Interviewer: The target is a protein annotated as "polyketide cyclase / dehydrase and lipid transport", possibly one domain of it: MHLPCVPRRLYCPCVPHLRPPADELEVTIRCQADPGLSVRLHSRHFPDEYGVGFSVEARADGLRAELPGVAVWVWDDAWLPDFIAQLAADHQGWTEERRWQTNHLAVRAVFHSRGHVALTWHLRPWVSRSDTWRASITTWLDAGQQMSRLAADLREFLPKP

The starting binder is a nanobody, numbered sequentially along its chain: EVQLVESGGGVVQPGGSLRLSCAASGFIDSIELSYWYRQAAGIERELIASITSGGSTHYVDSVKGRFTISRDNSENTMYLQMNSLRAEDTGLYYCASHIQPADSPPGEIYKYWGQGTLVTVSS

The predicted pose of the binder on its target:
Amino acid sequence: MHLPCVPRRLYCPCVPHLRPPADELEVTIRCQADPGLSVRLHSRHFPDEYGVGFSVEARADGLRAELPGVAVWVWDDAWLPDFIAQLAADHQGWTEERRWQTNHLAVRAVFHSRGHVALTWHLRPWVSRSDTWRASITTWLDAGQQMSRLAADLREFLPKP
Amino acid sequence: EVQLVESGGGVVQPGGSLRLSCAASGFIDSIELSYWYRQAAGIERELIASITSGGSTHYVDSVKGRFTISRDNSENTMYLQMNSLRAEDTGLYYCASHIQPADSPPGEIYKYWGQGTLVTVSS
Repeated sequence: MHLPCVPRRLYCPCVPHLRPPADELEVTIRCQADPGLSVRLHSRHFPDEYGVGFSVEARADGLRAELPGVAVWVWDDAWLPDFIAQLAADHQGWTEERRWQTNHLAVRAVFHSRGHVALTWHLRPWVSRSDTWRASITTWLDAGQQMSRLAADLREFLPKP
Repeated sequence: EVQLVESGGGVVQPGGSLRLSCAASGFIDSIELSYWYRQAAGIERELIASITSGGSTHYVDSVKGRFTISRDNSENTMYLQMNSLRAEDTGLYYCASHIQPADSPPGEIYKYWGQGTLVTVSS
């Protein structure tokens, strides 16, 4: 029993959702056909004026991963919302994998025929001593509207300091 | 417990060079972002350089081209190479880092500060 959003017979579109809880923002990408498949960015905080910290939760059938110590810094090579916005702008497609990463979170993007984008979210805690877990989950979005909505939601969640 | 210790400060003539070190000790899972700050007498402490764990760097304009920040992740140590030193570089130099301690729950990132090392550029 594995991730239901990867059937050969069924395409599992995921929808970005920005929802402010009572006292903080979060961004969720949830598979509409399988509500148990999701990626959620939440618990935003500001370690200082140069970065934004947050937690990432990945869920799927048989997978629950929570990585609370993700941070993005103004001096990283690219800002995540800008990366996603560039993918959304190329809604007619691209041919190779595009990548964004920081210490603990990486996003790989592949454009598929019929205007579908596969975003693979890699969670990777770094520890100084020994092997640790790594997890990845793929969310499928429509190249135009859904990718543009995700870029906008992420820009609100991750304002440039 | 995690501690940062600077070394390498001293007295140097204008145009000279110094290399500062900042060693992190204790139970450390990861060092997320590292900084050098300086504080001249009567002035607020200012950020002068930073380096991410991936090696991306930032410098304020007053030190660009003269100072180089680097880090050695295998030794949990970062450095500041200071060349072409000027009188206005005189001050107390602090290292700081955002660190995830190994003896804390995952995801708890704290900012640690060193005690400072004095750099005097005397004309």

Where does it sit?

Designer: Every structure and outcome here is computed, and none is measured. The site centers on target Trp73 and Trp75, bordered by acidic Asp48 and Asp77, polar Asn103 and His104, and the loop from Pro125 to Arg129. All three binding loops, the CDRs, take part.

Interviewer: How does the candidate S30D/L33P/Q100S fare?

Designer: In CDR1, Ser30 grazes target His104, and Leu33 rests on target Trp73 and Trp75. CDR3's Gln100 hydrogen-bonds to target His104 and the Gly69 backbone. The predicted effect is strongly negative, with no reliable placement. Proline may distort the loop where it meets the tryptophans.

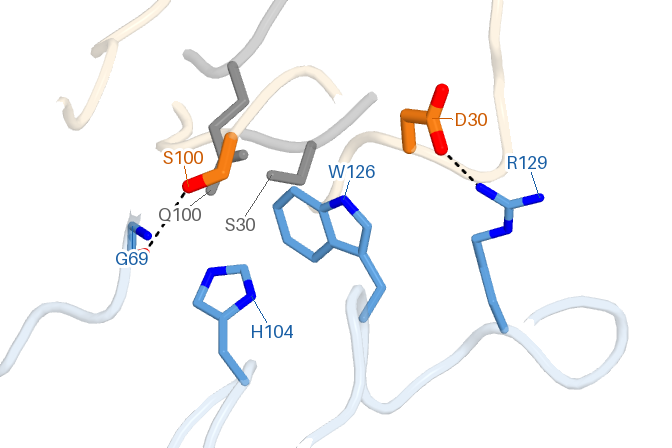
S30D/Q100S near target Gly69 and His104, with old side chains gray, new ones orange and target residues blue. Here and below, any dashes link polar atoms that lie close in one sampled model; the text counts only contacts that most of the models share.

Interviewer: What about E32R/L33F/S56N?

Designer: Beside binder Leu33, Glu32 lies against target Trp73 and hydrogen-bonds to Asn103 and His104. CDR2's Ser56 bonds to target Asp77. This ranks far below the start, and its pose is uncertain. Arginine and phenylalanine may crowd the tryptophans.

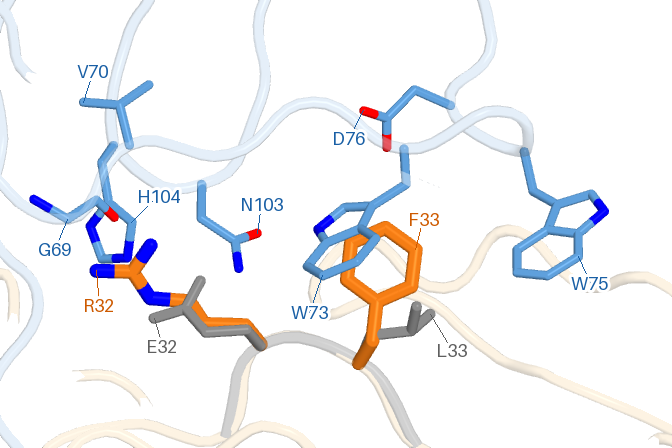
E32R/L33F overlaid on the starting pose, near target Trp73 and Trp75.

Interviewer: And D29R/S30K/G107S?

Designer: These binder positions touch lightly: Asp29 at target Trp126 through Ser128, Ser30 at target His104, and CDR3's Gly107 at target Pro68 and Gly69. The replacements are expected to hurt badly. No dependable pose emerges, and such faint contacts do not explain the loss.

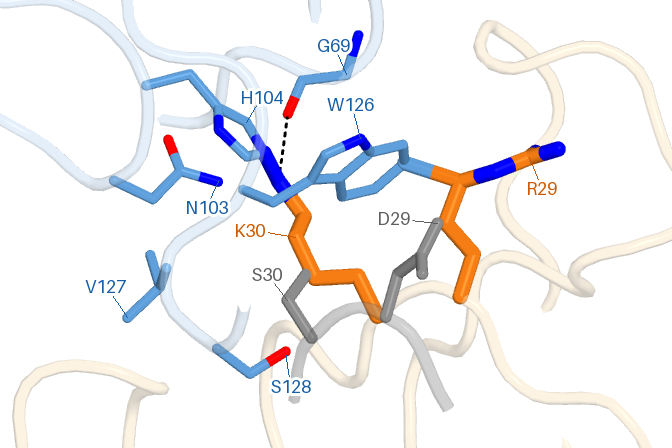
D29R/S30K near target His104, Trp126 and Ser128.

Interviewer: What does F27Y/S56D/H98Q do?

Designer: CDR1's Phe27 has no lasting contact, Ser56 bonds to target Asp77, and CDR3's His98 sits against target Pro47, Asp48 and Trp73. It scores far below the start, without a settled pose. Binder Asp56 may repel target Asp77, and glutamine lacks histidine's flat ring.

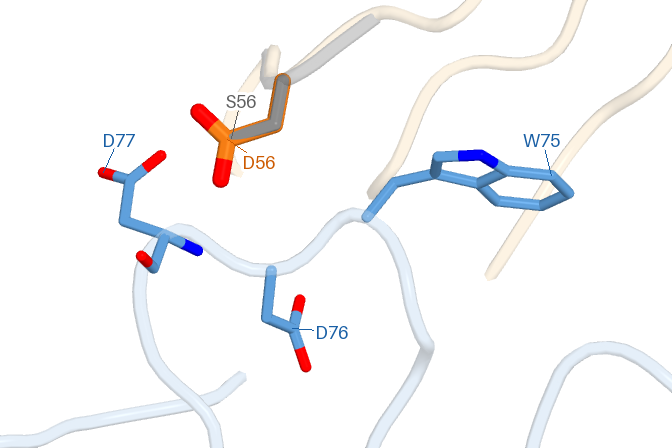
S56D overlaid on the starting pose, near target Asp76 and Asp77.

Interviewer: How about D29Y/E32D/L33V?

Designer: All are in CDR1, where Asp29 skims the target's Trp126 loop, Glu32 reaches target Trp73, Asn103 and His104, and Leu33 covers the central tryptophans. This ranks higher and becomes the running best. In a shifted pose, Tyr29 meets target Pro125, Asp32 touches and hydrogen-bonds to target Trp73, and Val33 keeps both tryptophans. Binder Ser30 gains target Trp126 and His98 bonds to target Asp48, although bonds to target Asn103 and His104 are lost. Shorter side chains at 32 and 33 may seat the loop better, but no replacement is isolated.

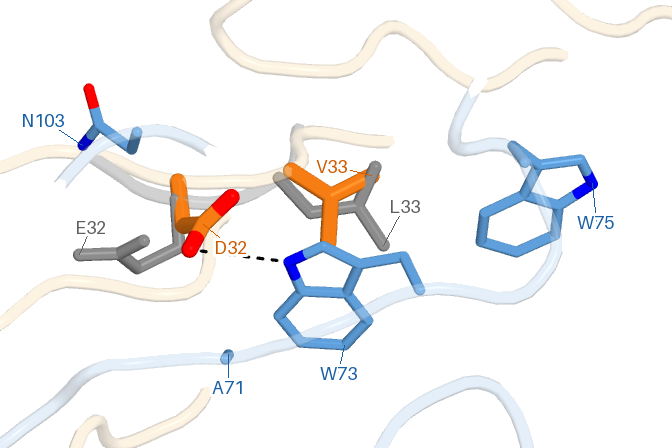
E32D/L33V near target Trp73 and Trp75, with the old binder overlaid on the new pose.

Interviewer: From there, what of Y29L/I109H?

Designer: Binder Tyr29 leans on target Pro125, and CDR3's Ile109 on target Gly69. The pair is predicted to diminish binding. The pose moves, and His109 bonds to target His45 and the Gly69 backbone, but Leu29 finds no stable partner. That loss may outweigh the gains.

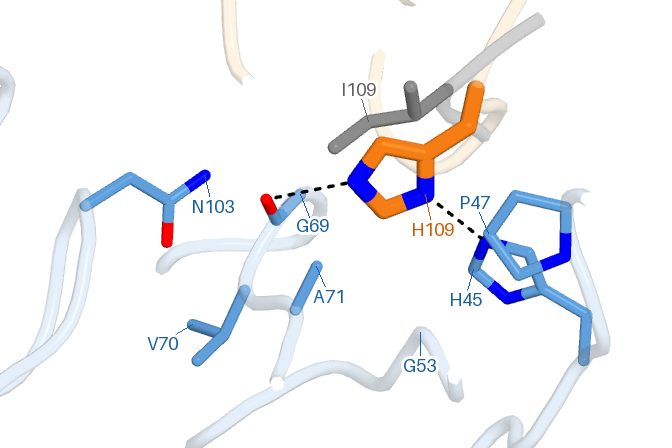
I109H near target His45, Pro47 and Gly69.

Interviewer: And Y29I/K111M?

Designer: Besides Tyr29 on target Pro125, this changes CDR3's Lys111, which forms a salt bridge with target Asp48. The candidate ranks lower. Ile29 only brushes target Trp126, and neutral Met111 loses the bridge, so both probably contribute.

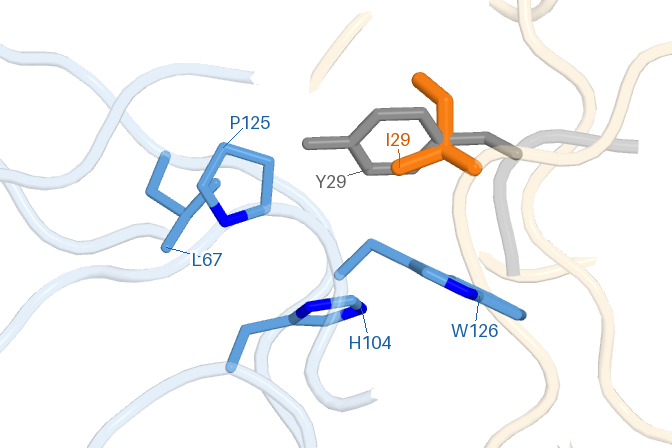
Y29I near target Pro125 and Trp126.

Interviewer: What happens with H58Y/K111A?

Designer: CDR2's His58 rests on target Trp75, while Lys111 pairs with target Asp48. The predicted effect is negative. The pose shifts, with Tyr58 still on target Trp75 and binder Thr52 reaching target Trp73, but Ala111 holds nothing. The missing salt bridge is again a plausible cost.

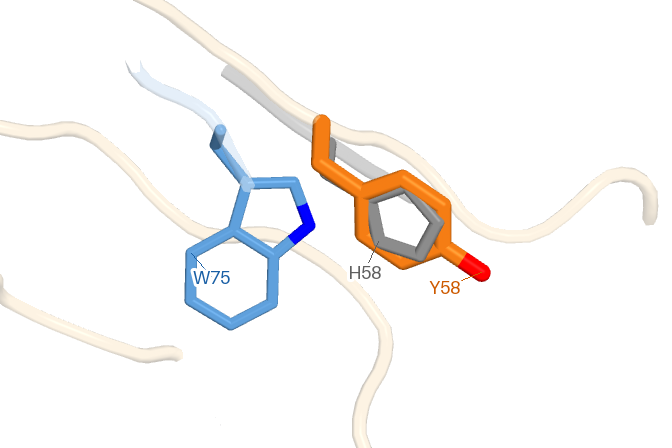
H58Y beside target Trp75.

Interviewer: How does I28V/V33W compare?

Designer: In CDR1, Ile28 has no regular partner, and Val33 sits against target Trp73 and Trp75. It scores far below the running best and cannot be placed reliably. Tryptophan is probably too bulky for position 33.

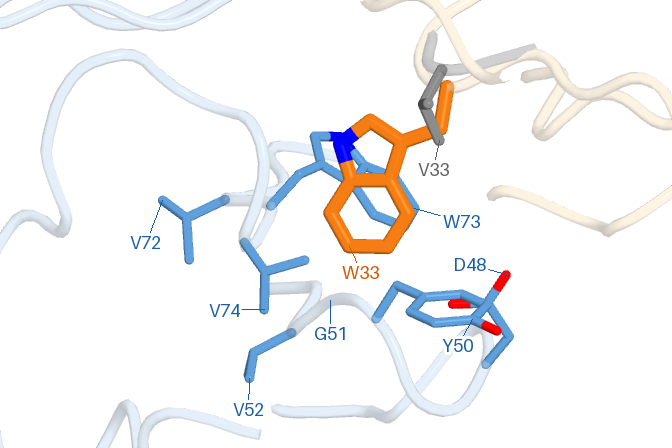
V33W overlaid on the earlier pose, near target Tyr50 and Trp73.

Interviewer: And S30N/D32W/S53L?

Designer: Binder Ser30 touches target Trp126, Asp32 bonds to target Trp73, and CDR2's Ser53 grazes target Asn103. These are expected to hurt greatly, and the pose is unresolved. A large ring at 32 would give up aspartate's hydrogen bond and might not fit.

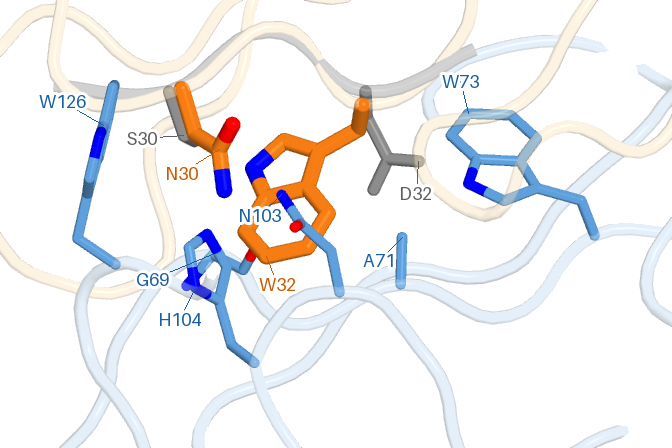
S30N/D32W overlaid on the earlier pose, near target Trp73 and Trp126.

Interviewer: What about S53R/E108G/I109L?

Designer: Binder Ser53 skims target Asn103. In CDR3, Glu108 forms a salt bridge with target Arg19, and Ile109 meets target Gly69. The ranking is about level, so the running best stays. Arg53 lies against target Asn103 but near the like-charged Arg124, while Gly108 and Leu109 touch only faintly. Binder Gln100 regains its bond to target His104, so gains and losses may cancel.

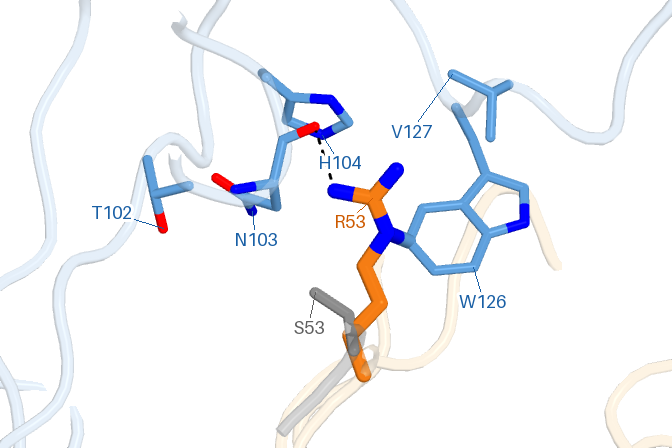
S53R near target Asn103 and His104.

Interviewer: Where does I31V/D32F/G107A land?

Designer: Binder Ile31 brushes target Trp126, Asp32 bonds to target Trp73, and Gly107 skims target Pro68 and Gly69. It ranks far lower, with no trustworthy pose. Bulk at 32 is again the suspect, though it never comes alone.

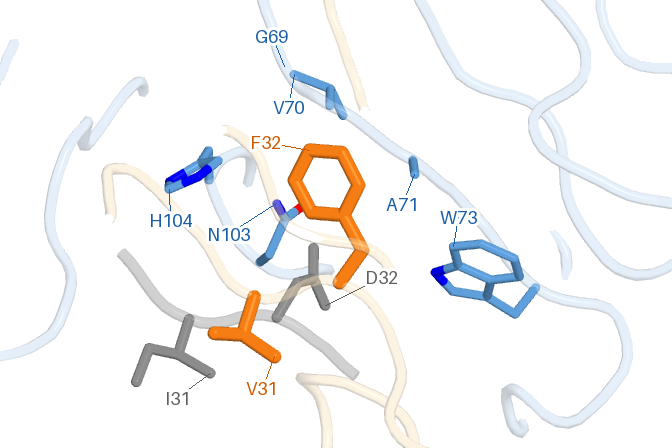
I31V/D32F near target Trp73, Asn103 and His104.

Interviewer: And D32G/H98F/E108V?

Designer: Binder Asp32 holds target Trp73, and Glu108 pairs with target Arg19. His98 bonds to target Asp48 while resting on Pro47 and Trp73. The set is predicted to diminish binding. In a shifted pose, Phe98 keeps the packing without the bond, and Tyr29 gains target Arg129. Gly32 loses contact and Val108 loses the salt bridge, which may explain the drop.

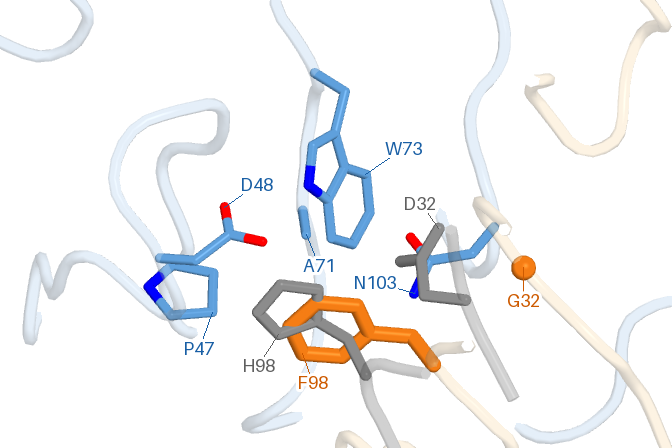
D32G/H98F near target Pro47, Asp48 and Trp73.

Interviewer: What comes of S56H/H98V?

Designer: Binder Ser56 bonds to target Asp77, and His98 spans target Pro47, Asp48 and Trp73. This scores below the running best. His56 keeps the bond, but Val98 reaches only target Trp73. Binder Asp32 also loses its hydrogen bond, and Val33 loses target Trp75. Valine seems too small for position 98.

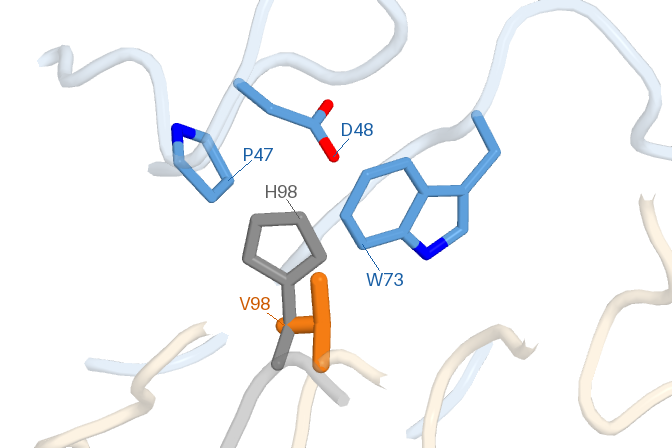
H98V near target Pro47, Asp48 and Trp73.

Interviewer: How does Y29D/Q100E/I109L fare?

Designer: Binder Tyr29 rests on target Pro125 and Ile109 on target Gly69, while Gln100 only grazes target Pro68, Gly69 and His104. The candidate is predicted to boost binding and becomes the running best. The pose shifts, and Asp29, the starting residue, now lies against target Trp126 and hydrogen-bonds to Ser128 and the Val127 backbone. Glu100 bonds to target Asn103 and His104, and Leu109 meets target Trp73. Binder Ser30 moves to target Val127, and Pro106 settles on target Pro125 and Trp126. Both carboxylates probably suit the hydrogen-bond donors in these target loops.

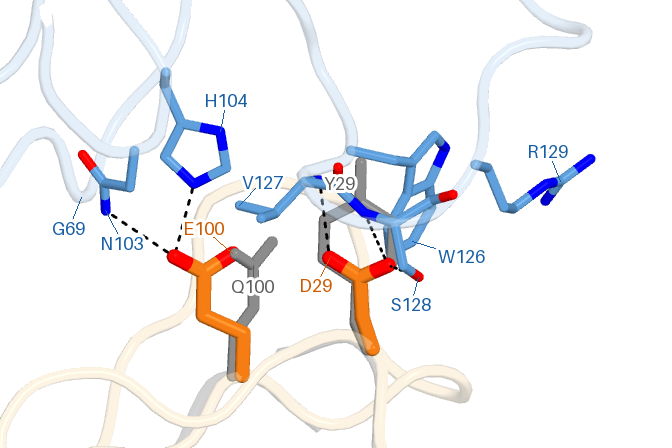
Y29D/Q100E near target Asn103, His104 and Ser128, with the old binder overlaid on the new pose.

Interviewer: From there, what of S30N/H98W?

Designer: Binder Ser30 touches target Val127, and His98 lies on target Pro47 and Trp73 while bonding to Asp48. The predicted effect is negative. Trp98 keeps those partners, but Asn30 moves onto target Trp126, and Asp29 loses much of its hold on that loop. Either larger side chain could be displacing CDR1.

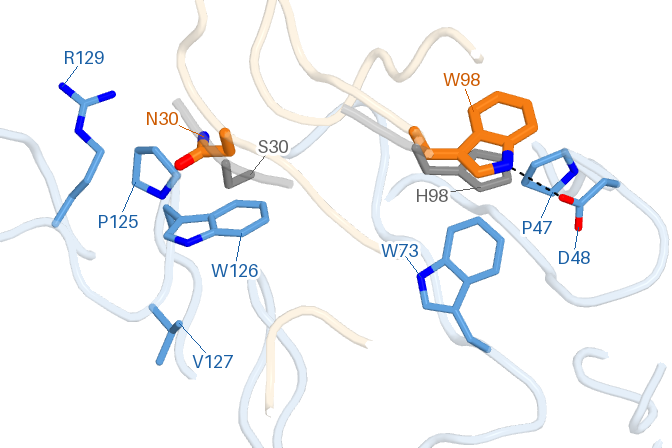
S30N/H98W near target Asp48, Trp73 and Trp126.

Interviewer: And D29F/T52H?

Designer: Binder Asp29 hydrogen-bonds to target Val127 and Ser128, and CDR2's Thr52 rests on target Trp75. This ranks far lower. Phe29 contacts target Trp126 and Arg129 without those bonds, His52 meets target Trp73 and Asp76, and binder Ser56 loses target Asp77. The new packing apparently cannot repay the lost hydrogen bonds.

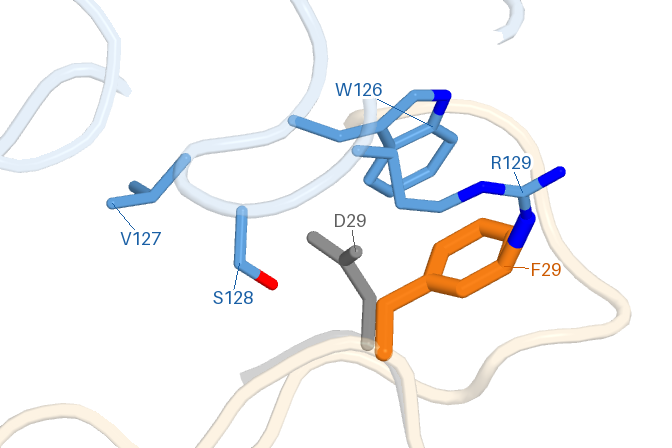
D29F beside target Trp126 through Arg129.

Interviewer: What about S50N/H98F?

Designer: CDR2's Ser50 touches target Trp75, and His98 sits on target Pro47 and Trp73, bonded to Asp48. The pair is expected to help and becomes the running best. Asn50 stays on target Trp75, and Phe98 presses against histidine's former partners without the hydrogen bond. Binder Asp29 also gives up a bond to target Ser128, so the contacts do not clearly explain the gain. Phenylalanine may fit this patch well, with its earlier setback reflecting the accompanying replacements, but Asn50 may contribute too.

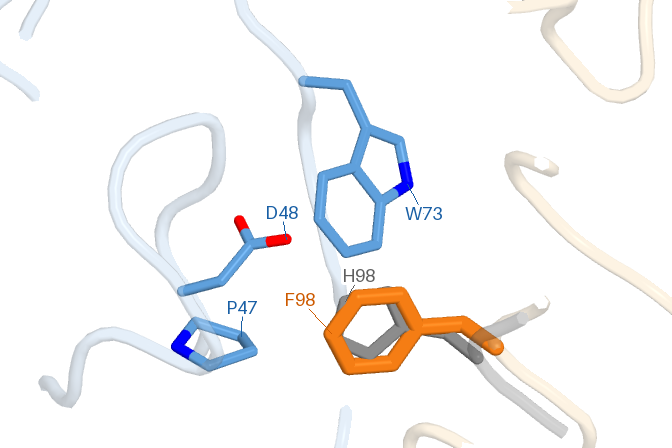
H98F near target Pro47, Asp48 and Trp73.

Interviewer: Which design is best overall?

Designer: That one, which has a confidently predicted interface and ranks far above the start. It carries E32D/L33V/S50N/H98F/Q100E/I109L: EVQLVESGGGVVQPGGSLRLSCAASGFIDSIDVSYWYRQAAGIERELIANITSGGSTHYVDSVKGRFTISRDNSENTMYLQMNSLRAEDTGLYYCASFIEPADSPPGELYKYWGQGTLVTVSS

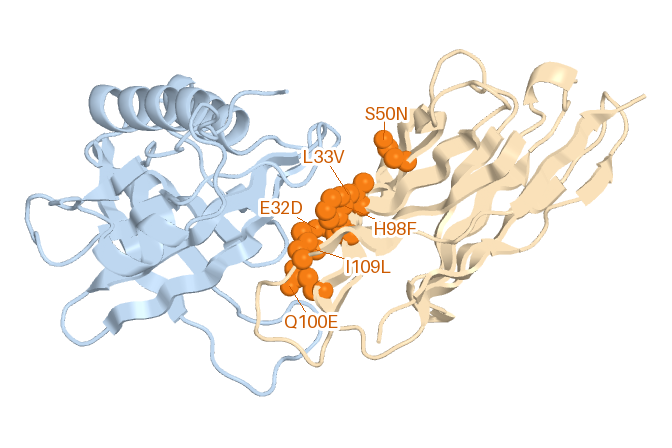
The whole final complex, with the target pale blue, the binder pale orange and side chains that differ from the start as orange spheres.

Interviewer: What does this target want from a binder?

Designer: The predictions favor compact side chains against target Trp73 and Trp75, with binder Asp32 accepting a hydrogen bond and Val33 supplying nonpolar surface. Binder Tyr35, Leu47, Asn50, Thr52 and His58 surround target Trp75, and a medium-sized ring at binder position 98 covers target Pro47, Asp48 and Trp73.

Around that center they favor matched polar groups: binder Asp29 for the target's Val127 and Ser128 backbone, Glu100 for target Asn103 and His104, Ser56 for target Asp77, and a positive Lys111 for target Asp48.

They disfavor bulk at binder positions 32 and 33, proline at 33, an acid at 56, a small side chain at 98, and losing the charge at 111. Because the replacements come in groups, each of these preferences remains an inference.